A computed nanobody on the surface of the conjugal transfer protein TraD

The target was the conjugal transfer protein TraD from Xanthomonadaceae, possibly one domain of it, and the binder was a nanobody. Both are numbered sequentially along the chains shown here, not by an antibody scheme.

Target sequence: MMTSLAKEQAKLLMAEKAEQRKQQREAAKARLKERSALFRSADAHRKIVLGGLTIAAGADDWDPAEIVGALLLVAEQLAQHPGKREHLRQKGIQHLEAREAERQAARS

Starting nanobody: EVQLVESGGGLVQPGGSLRLSCAASGVTSSNYSMGWFRQAPGKGREFVATHSSFLGIGRTNYADSVKGRFTISRDNAGNSVYLQMNSLRAEDTAVYYCLFRKLIVDEGGSLRSYWGQGTQVTVSS

Folding the sequences together gives this model.
């Protein structure tokens, strides 16, 4: 009598726990999949932006080794002379703004 | 288009403080910088400070003349930027312009700049 009721209660509890664990595992799996997709999308966007800057600088037809070598050379200069970073930034801003002005004029 | 609303300018004594605010509306990009330039009478517009957010990396930059006295910050919830100006000097007197500069990623890339109307800061005894 008590044994029969206890067995039924234990069966219902085990089924409820099994369903809760399944739902928790599925939710965790969905979260991991979503985070992985977000990282891959962000990584692709980052690469497109950085590649676009190479195009904007007019270096997209350089040998790939020359692109990397130019960046390494500049990085060495910045390590020795950190104040030059502001000059590089202003030079790049000026060029990119001029490029936008030319593109807008061409579209009008 | 991006629109900028500036506030916080005024008259203050040397050694005093002011806080400038700039709110940007119409922002659709996550790759932009906001900041402040200033122009004193008879002089060109000069860089003061920027807070940039490009490719998920935040950076602040200051002109040497304001480093240690001015602090730029950004509102977590919106596209507003603030300039806390402490230990003000007569040479800080200028019209302060809010700048919003966004990276346009189409066809290689470019930068587009938007300027506020300016707010007057006057440091005088």
């Amino acid at each position: 009598m008590m044994t029969s009721l206890a067995k039924e209660q234990a069966k219902l509890l085990m089924a409820e726990k099994a369903e809760q664990r399944k739902q928790q595992r599925e939710a965790a799996k969905a979260r991991l999949k979503e985070r992985s997709a977000l990282f891959r999308s962000a990584d692709a966007h980052r690469k497109i932006v950085l590649g676009g800057l190479t195009i904007a600088a007019g270096a997209d037809d350089w040998d790939p080794a020359e692109i990397v070598g130019a960046l390494l050379l500049v990085a060495e200069q910045l390590a020795q002379h950190p104040g030059k970073r502001e000059h590089l930034r202003q030079k790049g801003i000026q060029h990119l703004e001029a490029r936008e002005a030319e593109r807008q004029a061409a579209r009008s | 288009e991006v629109q900028l609303v500036e506030s916080g300018g005024g008259l203050v004594q040397p050694g005093g403080s002011l806080r400038l605010s700039c709110a940007a509306s119409g922002v659709t990009s996550s790759n932009y910088s906001m900041g402040w330039f200033r122009q004193a009478p008879g002089k060109g517009r000069e860089f003061v400070a920027t807070h940039s957010s490009f490719l998920g990396i935040g950076r602040t930059n200051y002109a040497d003349s304001v480093k240690g006295r001015f602090t730029i910050s950004r509102d977590n919830a919106g596209n507003s930027v603030y300039l806390q100006m402490n230990s003000l000097r007569a040479e800080d007197t200028a019209v302060y312009y809010c700048l919003f500069r966004k990276l346009i990623v189409d066809e290689g890339g470019s930068l587009r700049s938007y300027w506020g109307q300016g707010t007057q800061v006057t440091v005088s005894s």

Every structure and every outcome in this talk came from a computer model; they are plausible, but nobody has checked them at the bench.

The first mutant was compared with the starting nanobody, which served as the baseline, meaning the best design so far. It carried leucine 55 to valine, in CDR2, and arginine 112 to tyrosine, in CDR3. Leu55 had rested against the target's Arg46, Val49 and Leu50, while Arg112 lay on the target's Glu100 and paired with its charge. Together, the two substitutions likely made a much looser binder than the baseline. The model found no placement it trusted, so there were no new contacts to read. Losing the positive charge opposite Glu100 may have hurt, but the pair can't be separated.

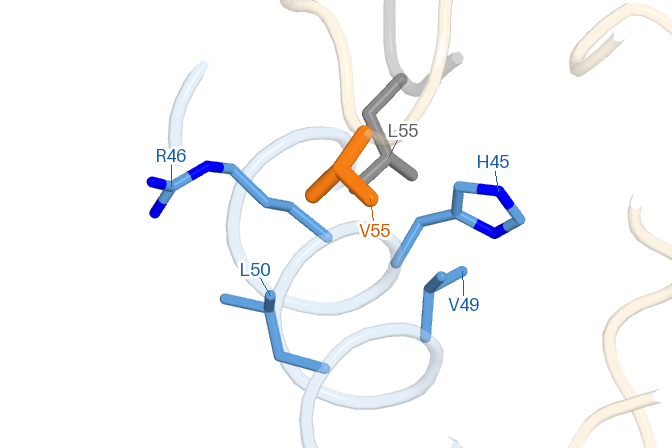
Leucine 55 to valine in close-up, with the old side chain in gray, the new one in orange and the target's His45, Arg46, Val49 and Leu50 in blue. The close-ups each come from a single predicted structure, whose polar contacts are dashed; the text counts only contacts that most of the models share.

Next came glycine 108 to tyrosine, in CDR3. Gly108 had shared a backbone-to-backbone hydrogen bond with the target's Leu53. With tyrosine in place, the binder was predicted to underperform the baseline. The Leu53 bond was gone, though Tyr108 lay against the target's Arg99 and Arg103 and hydrogen-bonded to Arg99 through both its backbone and its side chain. Nearby, the binder's Asp106 gained a salt bridge with Arg103, while its Arg112 came off Glu100. The new contacts evidently didn't compensate, perhaps because a bulky ring had replaced the smallest residue there is.

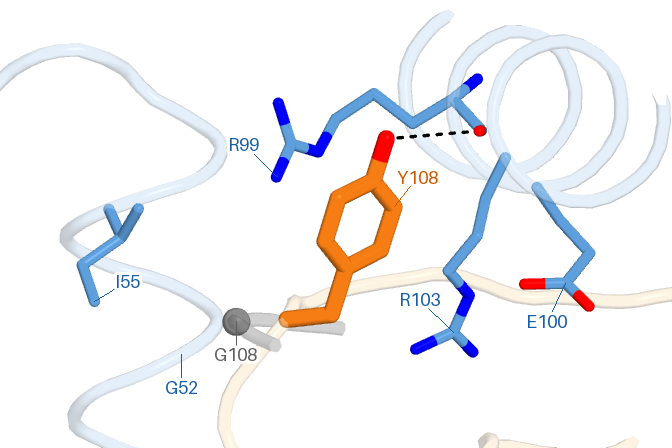
Glycine 108 to tyrosine, shown with the target's Gly52, Ile55, Arg99, Glu100 and Arg103.

The following mutant paired glutamate 107 to isoleucine with glycine 108 to lysine, both in CDR3. In the baseline, Glu107 made a backbone hydrogen bond to the target's Arg99, and Gly108 held its backbone bond with Leu53. Honestly, the double mutant looked like a big step backward in the model. Again there was no trustworthy pose, so no contacts could be compared. One plausible reason is charge: a negative residue was lost and a positive one added close to the target's Arg99.

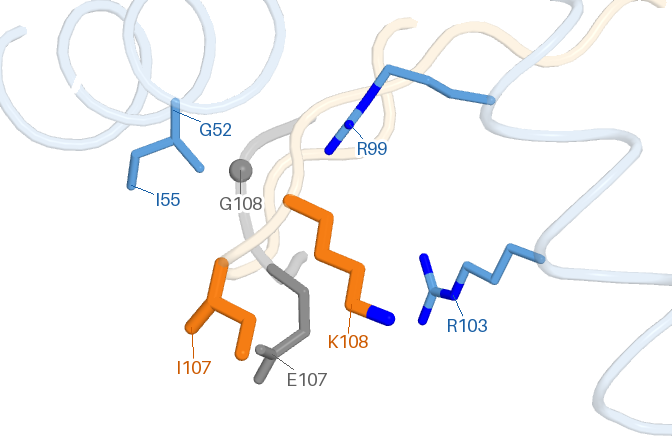
Glutamate 107 to isoleucine and glycine 108 to lysine, beside the target's Gly52, Ile55, Arg99 and Arg103.

Then leucine 55 to tyrosine was combined with glycine 109 to aspartate. Leu55 still covered the target's Arg46, Val49 and Leu50 from CDR2, and Gly109, in CDR3, gave a backbone hydrogen bond to Arg99. This pair likely made the binder far looser than the baseline. The model offered no dependable arrangement. Aspartate's charge may have sat poorly near the nonpolar Val49 and Leu53, but the tyrosine could equally have been at fault.

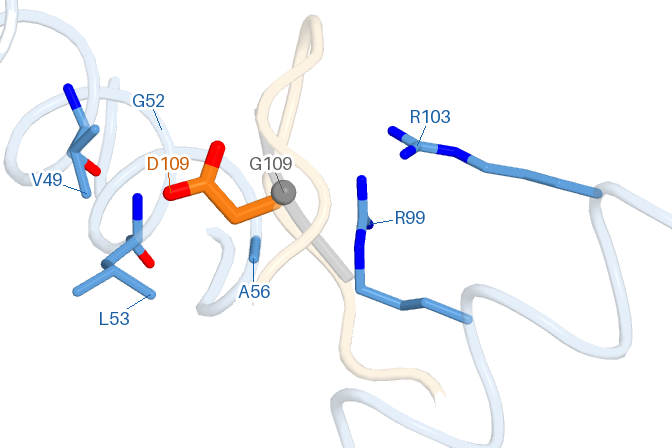
Glycine 109 to aspartate, with the target's Val49, Gly52, Leu53, Ala56, Arg99 and Arg103.

Two CDR3 neighbors changed next: serine 110 to tyrosine and leucine 111 to methionine. Ser110 had hydrogen-bonded to the target's Glu100 and Arg103, while Leu111 rested on Ile93 and Leu96 and shared a backbone-to-backbone hydrogen bond with Leu96. With both substitutions in place, the binder was predicted to outperform the baseline. Tyr110 now spread over the target's Arg99, Glu100 and Arg103, Met111 kept all of its predecessor's contacts, and the binder's Asp106 gained a salt bridge with Arg103. Tyrosine's larger surface may have helped, though neither change was tested alone. Both were carried forward, and this mutant became the baseline.

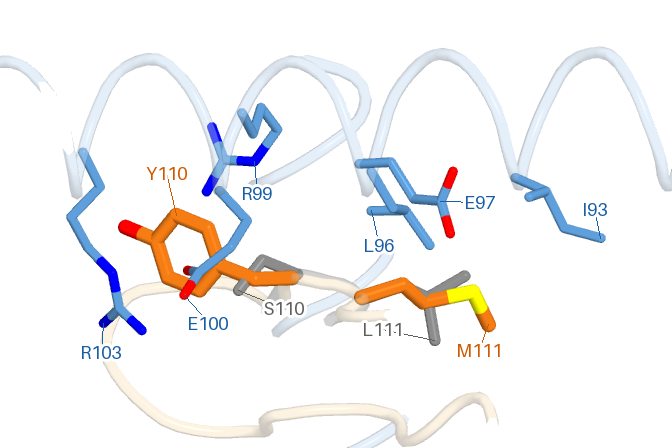
Serine 110 to tyrosine and leucine 111 to methionine, near the target's Ile93, Leu96, Glu97, Arg99, Glu100 and Arg103.

On that new baseline, glycine 108 to isoleucine was joined by arginine 112 to glutamine. Gly108 now only grazed the target's Gly52, Leu53, Ile55 and Arg99. Arg112 had a salt bridge with Glu100 and a hydrogen bond to Gln104. Honestly, this mutant looked like a large step backward, as far as the model could tell. No pose was reliable enough to interpret. Glutamine is polar but uncharged, so it couldn't replace the salt bridge, which may be part of the story.

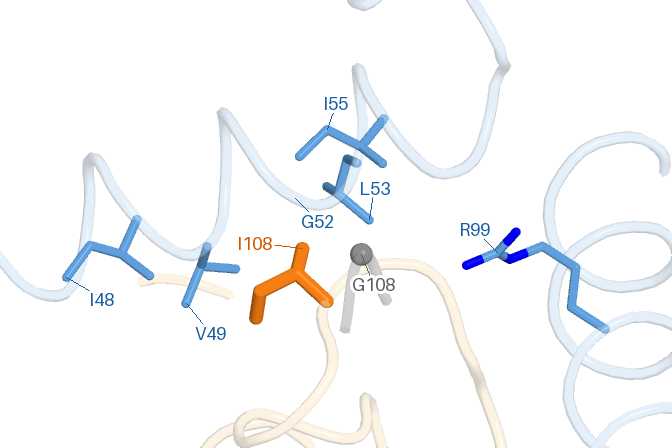
Glycine 108 to isoleucine, with the variant laid onto the earlier design's pose and the target's Ile48, Val49, Gly52, Leu53, Ile55 and Arg99 drawn.

Another CDR3 pair followed: arginine 101 to alanine and tyrosine 110 to tryptophan. Arg101 had rested on the target's Ile93 and formed a salt bridge with Glu97, and Tyr110 covered Arg99, Glu100 and Arg103. The pair likely made a much looser binder than the baseline. With no confident structure to inspect, the cause stayed open. Alanine removes both size and charge, tryptophan adds bulk, and nothing here told the two effects apart.

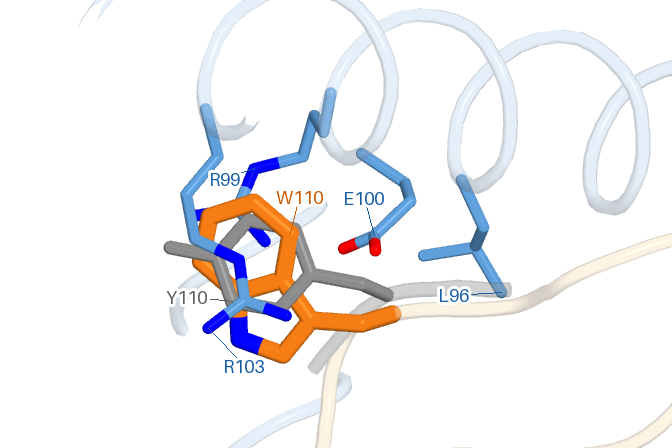
Tyrosine 110 to tryptophan, with the target's Leu96, Arg99, Glu100 and Arg103.

Glycine 108 to lysine then appeared by itself. The glycine had made only slight contact with Gly52, Leu53, Ile55 and Arg99 of the target. With lysine in place, the binder was predicted to underperform the baseline. Lys108 formed a backbone hydrogen bond to Arg99, while neighboring Glu107 lost its own. That looks like an even trade, so the contacts don't explain the drop; placing a positive charge near the target's Arg99 is one possible cost.

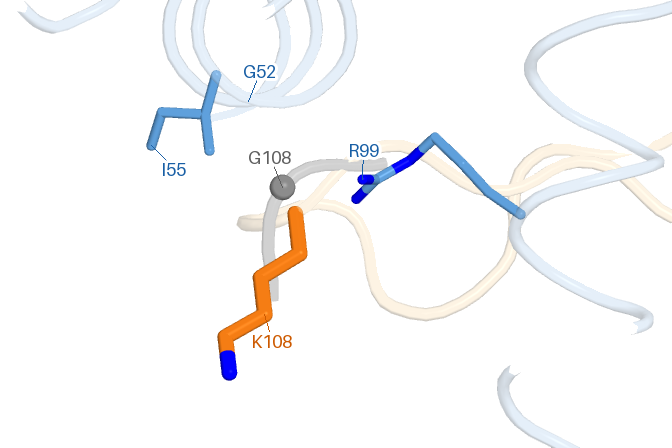
Glycine 108 to lysine, beside the target's Gly52, Ile55 and Arg99.

The next mutant combined glycine 108 to serine with methionine 111 to phenylalanine. Gly108 still skimmed the same four target residues, and Met111 sat on Ile93 and Leu96 with its backbone bonded to Leu96. Honestly, this mutant looked like a major step backward by the model's reckoning. Yet Ser108 touched Gly52 and Ile55 and hydrogen-bonded to Arg99, Phe111 kept the old contacts and added Glu97, and the binder's Gly109 gained a backbone bond with Gly52. Only Glu107's backbone bond to Arg99 disappeared. More contacts clearly didn't mean a better prediction, and they leave the result unexplained.

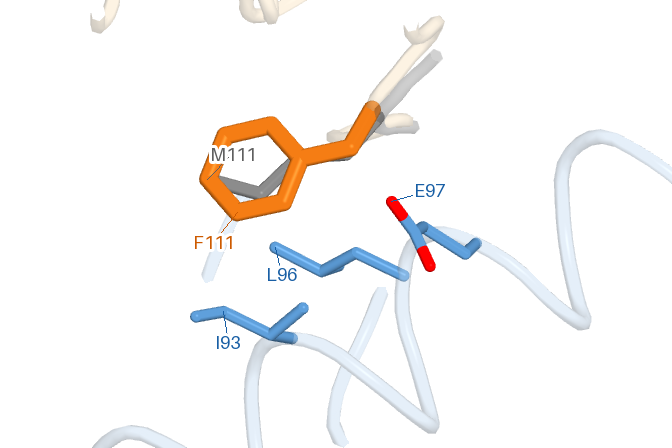
Methionine 111 to phenylalanine, with the target's Ile93, Leu96 and Glu97.

Glycine 108 to tyrosine returned, now on the improved baseline, where the glycine barely met Gly52, Leu53, Ile55 and Arg99. The substitution likely made the binder far looser than the baseline. Tyr108 leaned on the target's Ile55 and made a backbone hydrogen bond to Arg99, while Glu107 lost its bond to that same arginine. As before, the size of the ring is a reasonable suspect, since contacts were gained as well as lost.

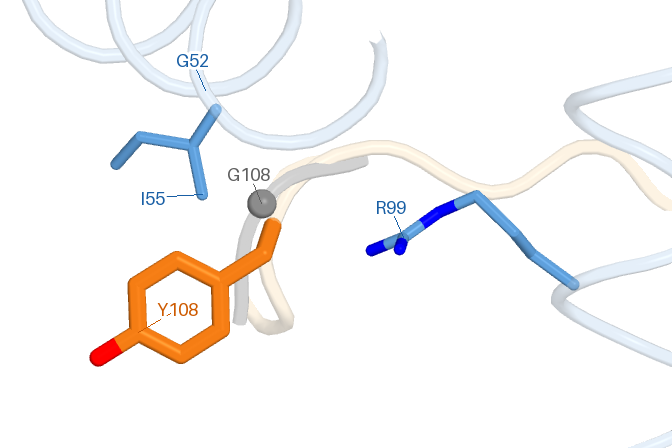
Glycine 108 to tyrosine on the later baseline, with the target's Gly52, Ile55 and Arg99.

Attention moved to CDR1 with asparagine 31 to aspartate. Asn31 had hydrogen-bonded to the target's His45 in the starting design, but in the current baseline it only brushed that histidine. With aspartate in place, the binder was predicted to match the baseline. Asp31 brushed His45 just as lightly, and Glu107's backbone bond to Arg99 was lost without visible penalty. A side chain with so little contact probably has little influence. The baseline kept its asparagine.

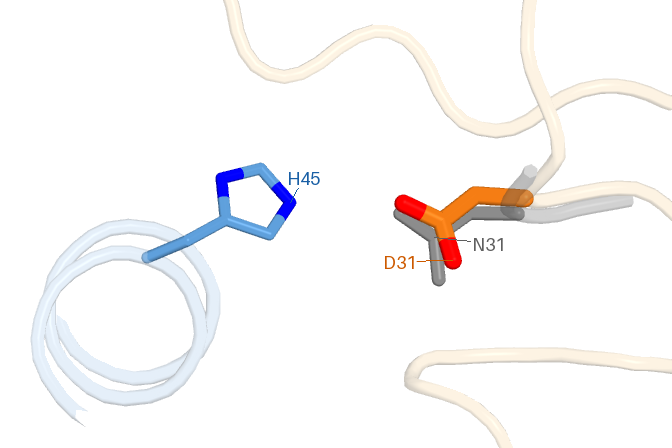
Asparagine 31 to aspartate, near the target's His45.

Back in CDR3, the next substitution was glycine 109 to isoleucine. Gly109 had contributed a backbone hydrogen bond to the target's Arg99 and, without a side chain, little else. Honestly, this mutant looked like an improvement in the model. Ile109 kept the backbone bond and settled against Val49, Gly52 and Leu53. The binder's Ile104 also reached Glu100, and its Asp106 gained a salt bridge with Arg107, though Glu107 again lost its backbone bond to Arg99. A greasy side chain on a largely nonpolar patch is the likely reason. Isoleucine 109 was carried forward into a new baseline.

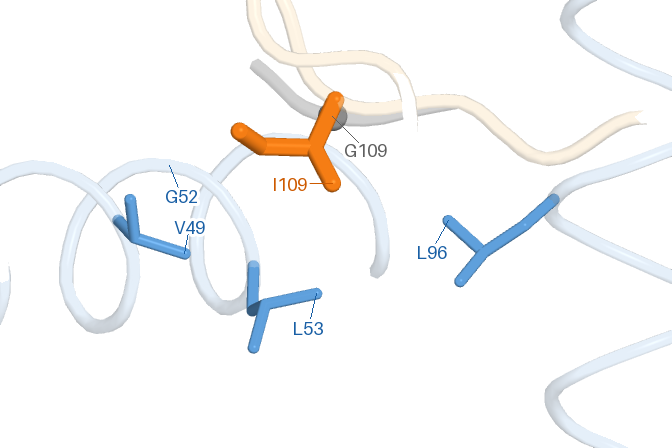
Glycine 109 to isoleucine, with the target's Val49, Gly52, Leu53 and Leu96.

Tyrosine 110 to threonine came next. Tyr110 lay across the target's Arg99, Glu100 and Arg103. This substitution likely made the binder looser than the baseline. Thr110 kept Arg99 and Glu100, adding a hydrogen bond to the latter, but no longer covered Arg103. Around it, Asp106 lost its salt bridge with Arg107, and Glu107 exchanged its salt bridge with Arg103 for a backbone hydrogen bond. Threonine is smaller and has no ring, which probably left this charged surface less well covered.

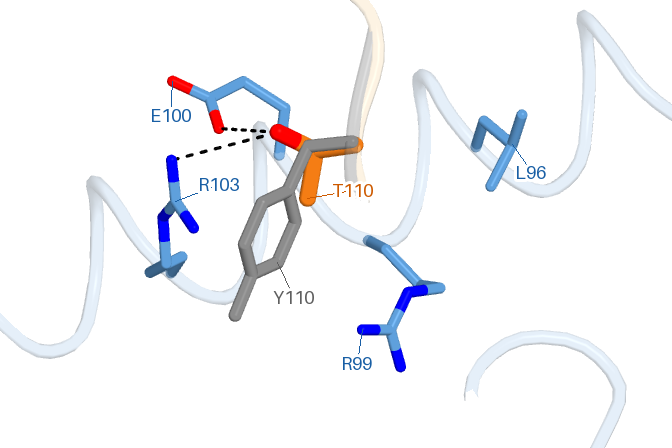
Tyrosine 110 to threonine, beside the target's Leu96, Arg99, Glu100 and Arg103.

Arginine 101 to valine was then tried alone. Arg101 touched the target's Ile93 and formed a salt bridge with Glu97. With valine in place, the binder was predicted to match the baseline. Val101 stayed on Ile93 but gave up the salt bridge, and Arg112 lost its contact and salt bridge with Glu100. Meanwhile the binder's Phe47 reached Glu86, its Thr50 reached Arg89, and its Arg59 came near the target's like-charged Arg85. The new contacts may have offset the lost charge pairs. The baseline kept its arginine.

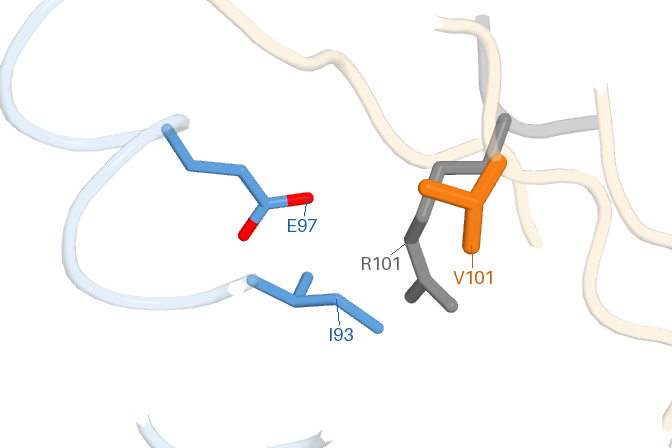
Arginine 101 to valine, with the target's Ile93 and Glu97.

Next, methionine 111 to tryptophan was paired with arginine 112 to asparagine. Met111 had its place on Ile93 and Leu96, plus the backbone bond with Leu96; Arg112 had its salt bridge with Glu100. Honestly, the double mutant looked like a severe step backward in the prediction. Trp111 touched Ile93, Leu96 and Glu97 but lost the backbone bond, and Asn112 hardly met Glu100. Uncharged asparagine can't form the salt bridge, a likely contributor alongside the bulky tryptophan.

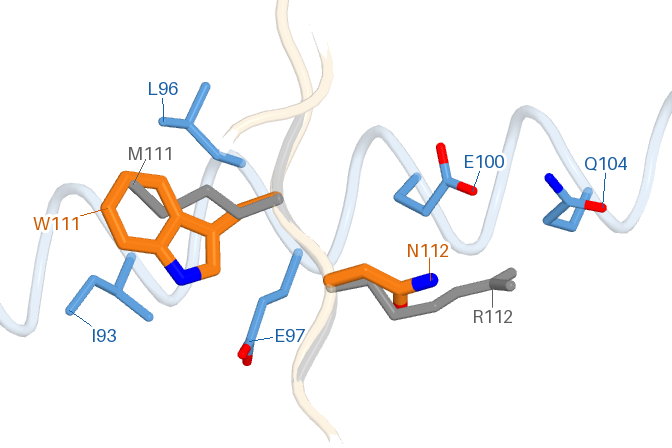
Methionine 111 to tryptophan and arginine 112 to asparagine, with the target's Ile93, Leu96, Glu97, Glu100 and Gln104.

Leucine 55 to tyrosine then came up on its own. In this baseline, Leu55 rested only on the target's Val49. The substitution likely made the binder looser than the baseline. Tyr55 kept Val49 and added Arg46, so the contacts don't account for the loss. Tyrosine is larger and more polar than leucine, and either property might suit this spot less well.

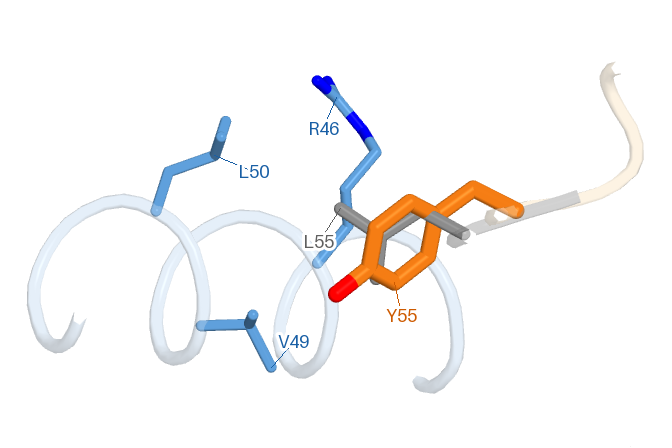
Leucine 55 to tyrosine, near the target's Arg46, Val49 and Leu50.

Another pair combined arginine 101 to isoleucine with leucine 103 to tyrosine, both in CDR3. Arg101 held Ile93 and Glu97 as before, and Leu103 just grazed Val49. With both in place, the binder was predicted to underperform the baseline. Ile101 stayed on Ile93 without the salt bridge, and Tyr103 only skimmed the target's Arg89. The binder's Ser33 and Thr50 gained contacts with Arg89, and Phe47 with Glu86, but Arg112 no longer lay on Glu100. Since valine at 101 had cost nothing noticeable, Tyr103 falls under some suspicion, without proof.

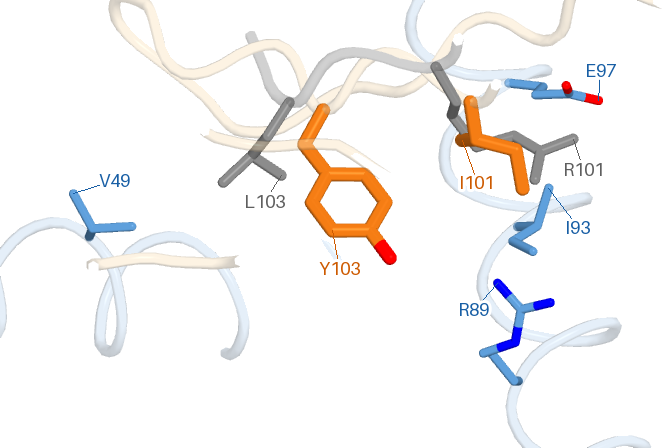
Arginine 101 to isoleucine and leucine 103 to tyrosine, with the target's Val49, Arg89, Ile93 and Glu97.

The last mutant carried glutamate 107 to tyrosine and glycine 108 to isoleucine. Glu107 formed a salt bridge with the target's Arg103, and Gly108 merely grazed Arg99. Honestly, the pair looked like a steep step backward in the model. Tyr107 and Ile108 both lay against Arg103, but Ile104 left Glu100, Asp106 lost its salt bridge with Arg107, and Ile109 came off Leu53. Losing the negative charge opposite Arg103 probably mattered, though isoleucine 108 may share the blame.

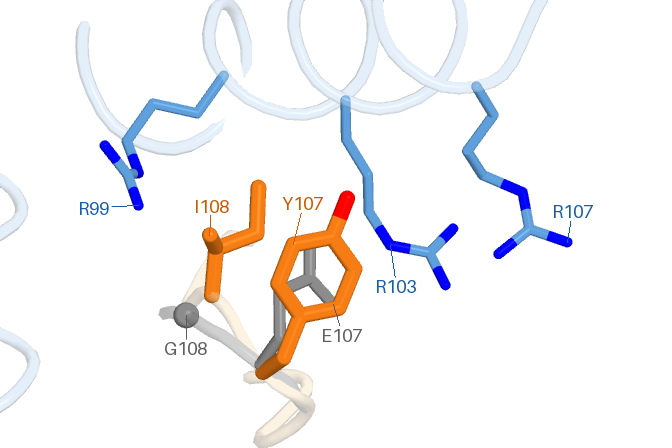
Glutamate 107 to tyrosine and glycine 108 to isoleucine, with the target's Arg99, Arg103 and Arg107.

The best design overall was therefore the starting nanobody with serine 110 to tyrosine, leucine 111 to methionine and glycine 109 to isoleucine. It was predicted to be far better than the start, with moderate confidence in its interface.

Final nanobody: EVQLVESGGGLVQPGGSLRLSCAASGVTSSNYSMGWFRQAPGKGREFVATHSSFLGIGRTNYADSVKGRFTISRDNAGNSVYLQMNSLRAEDTAVYYCLFRKLIVDEGIYMRSYWGQGTQVTVSS

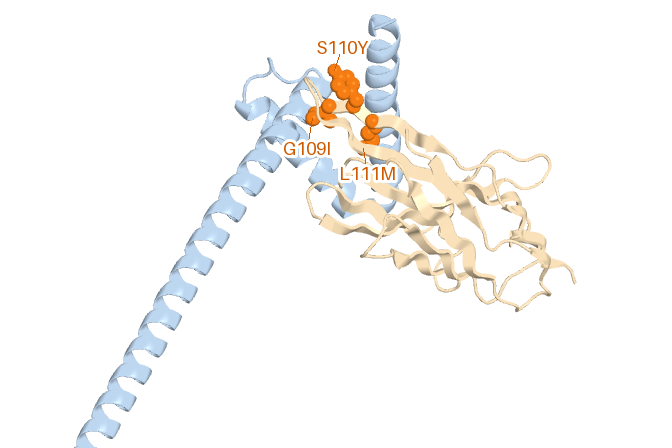
The whole final complex, with the target in pale blue, the binder in pale orange and the side chains that differ from the start as orange spheres.

So what does this target seem to want? The predictions favor a CDR3 that alternates greasy and charged contacts. Position 109 favors a nonpolar side chain such as isoleucine against Val49, Gly52 and Leu53. Position 110 favors tyrosine over threonine across Arg99, Glu100 and Arg103. At 111, methionine sits well on Ile93 and Leu96; the aromatic replacements did badly, but always with a partner change. Acids at 106 and 107 face the target's arginines, and Arg112 faces Glu100. Keeping those charges is sensible, although 106 was never changed, and 107 and 112 were never changed alone.

Position 108 is best left as glycine: tyrosine and lysine each lowered the prediction by themselves, and serine and isoleucine appeared only in losing pairs. In CDR2, leucine 55 is preferred to tyrosine. Positions 31 and 101 look more forgiving, since aspartate and valine there changed little. Above all, avoid judging a substitution by how many contacts it gains, because several mutants gained contacts and were still predicted to bind worse.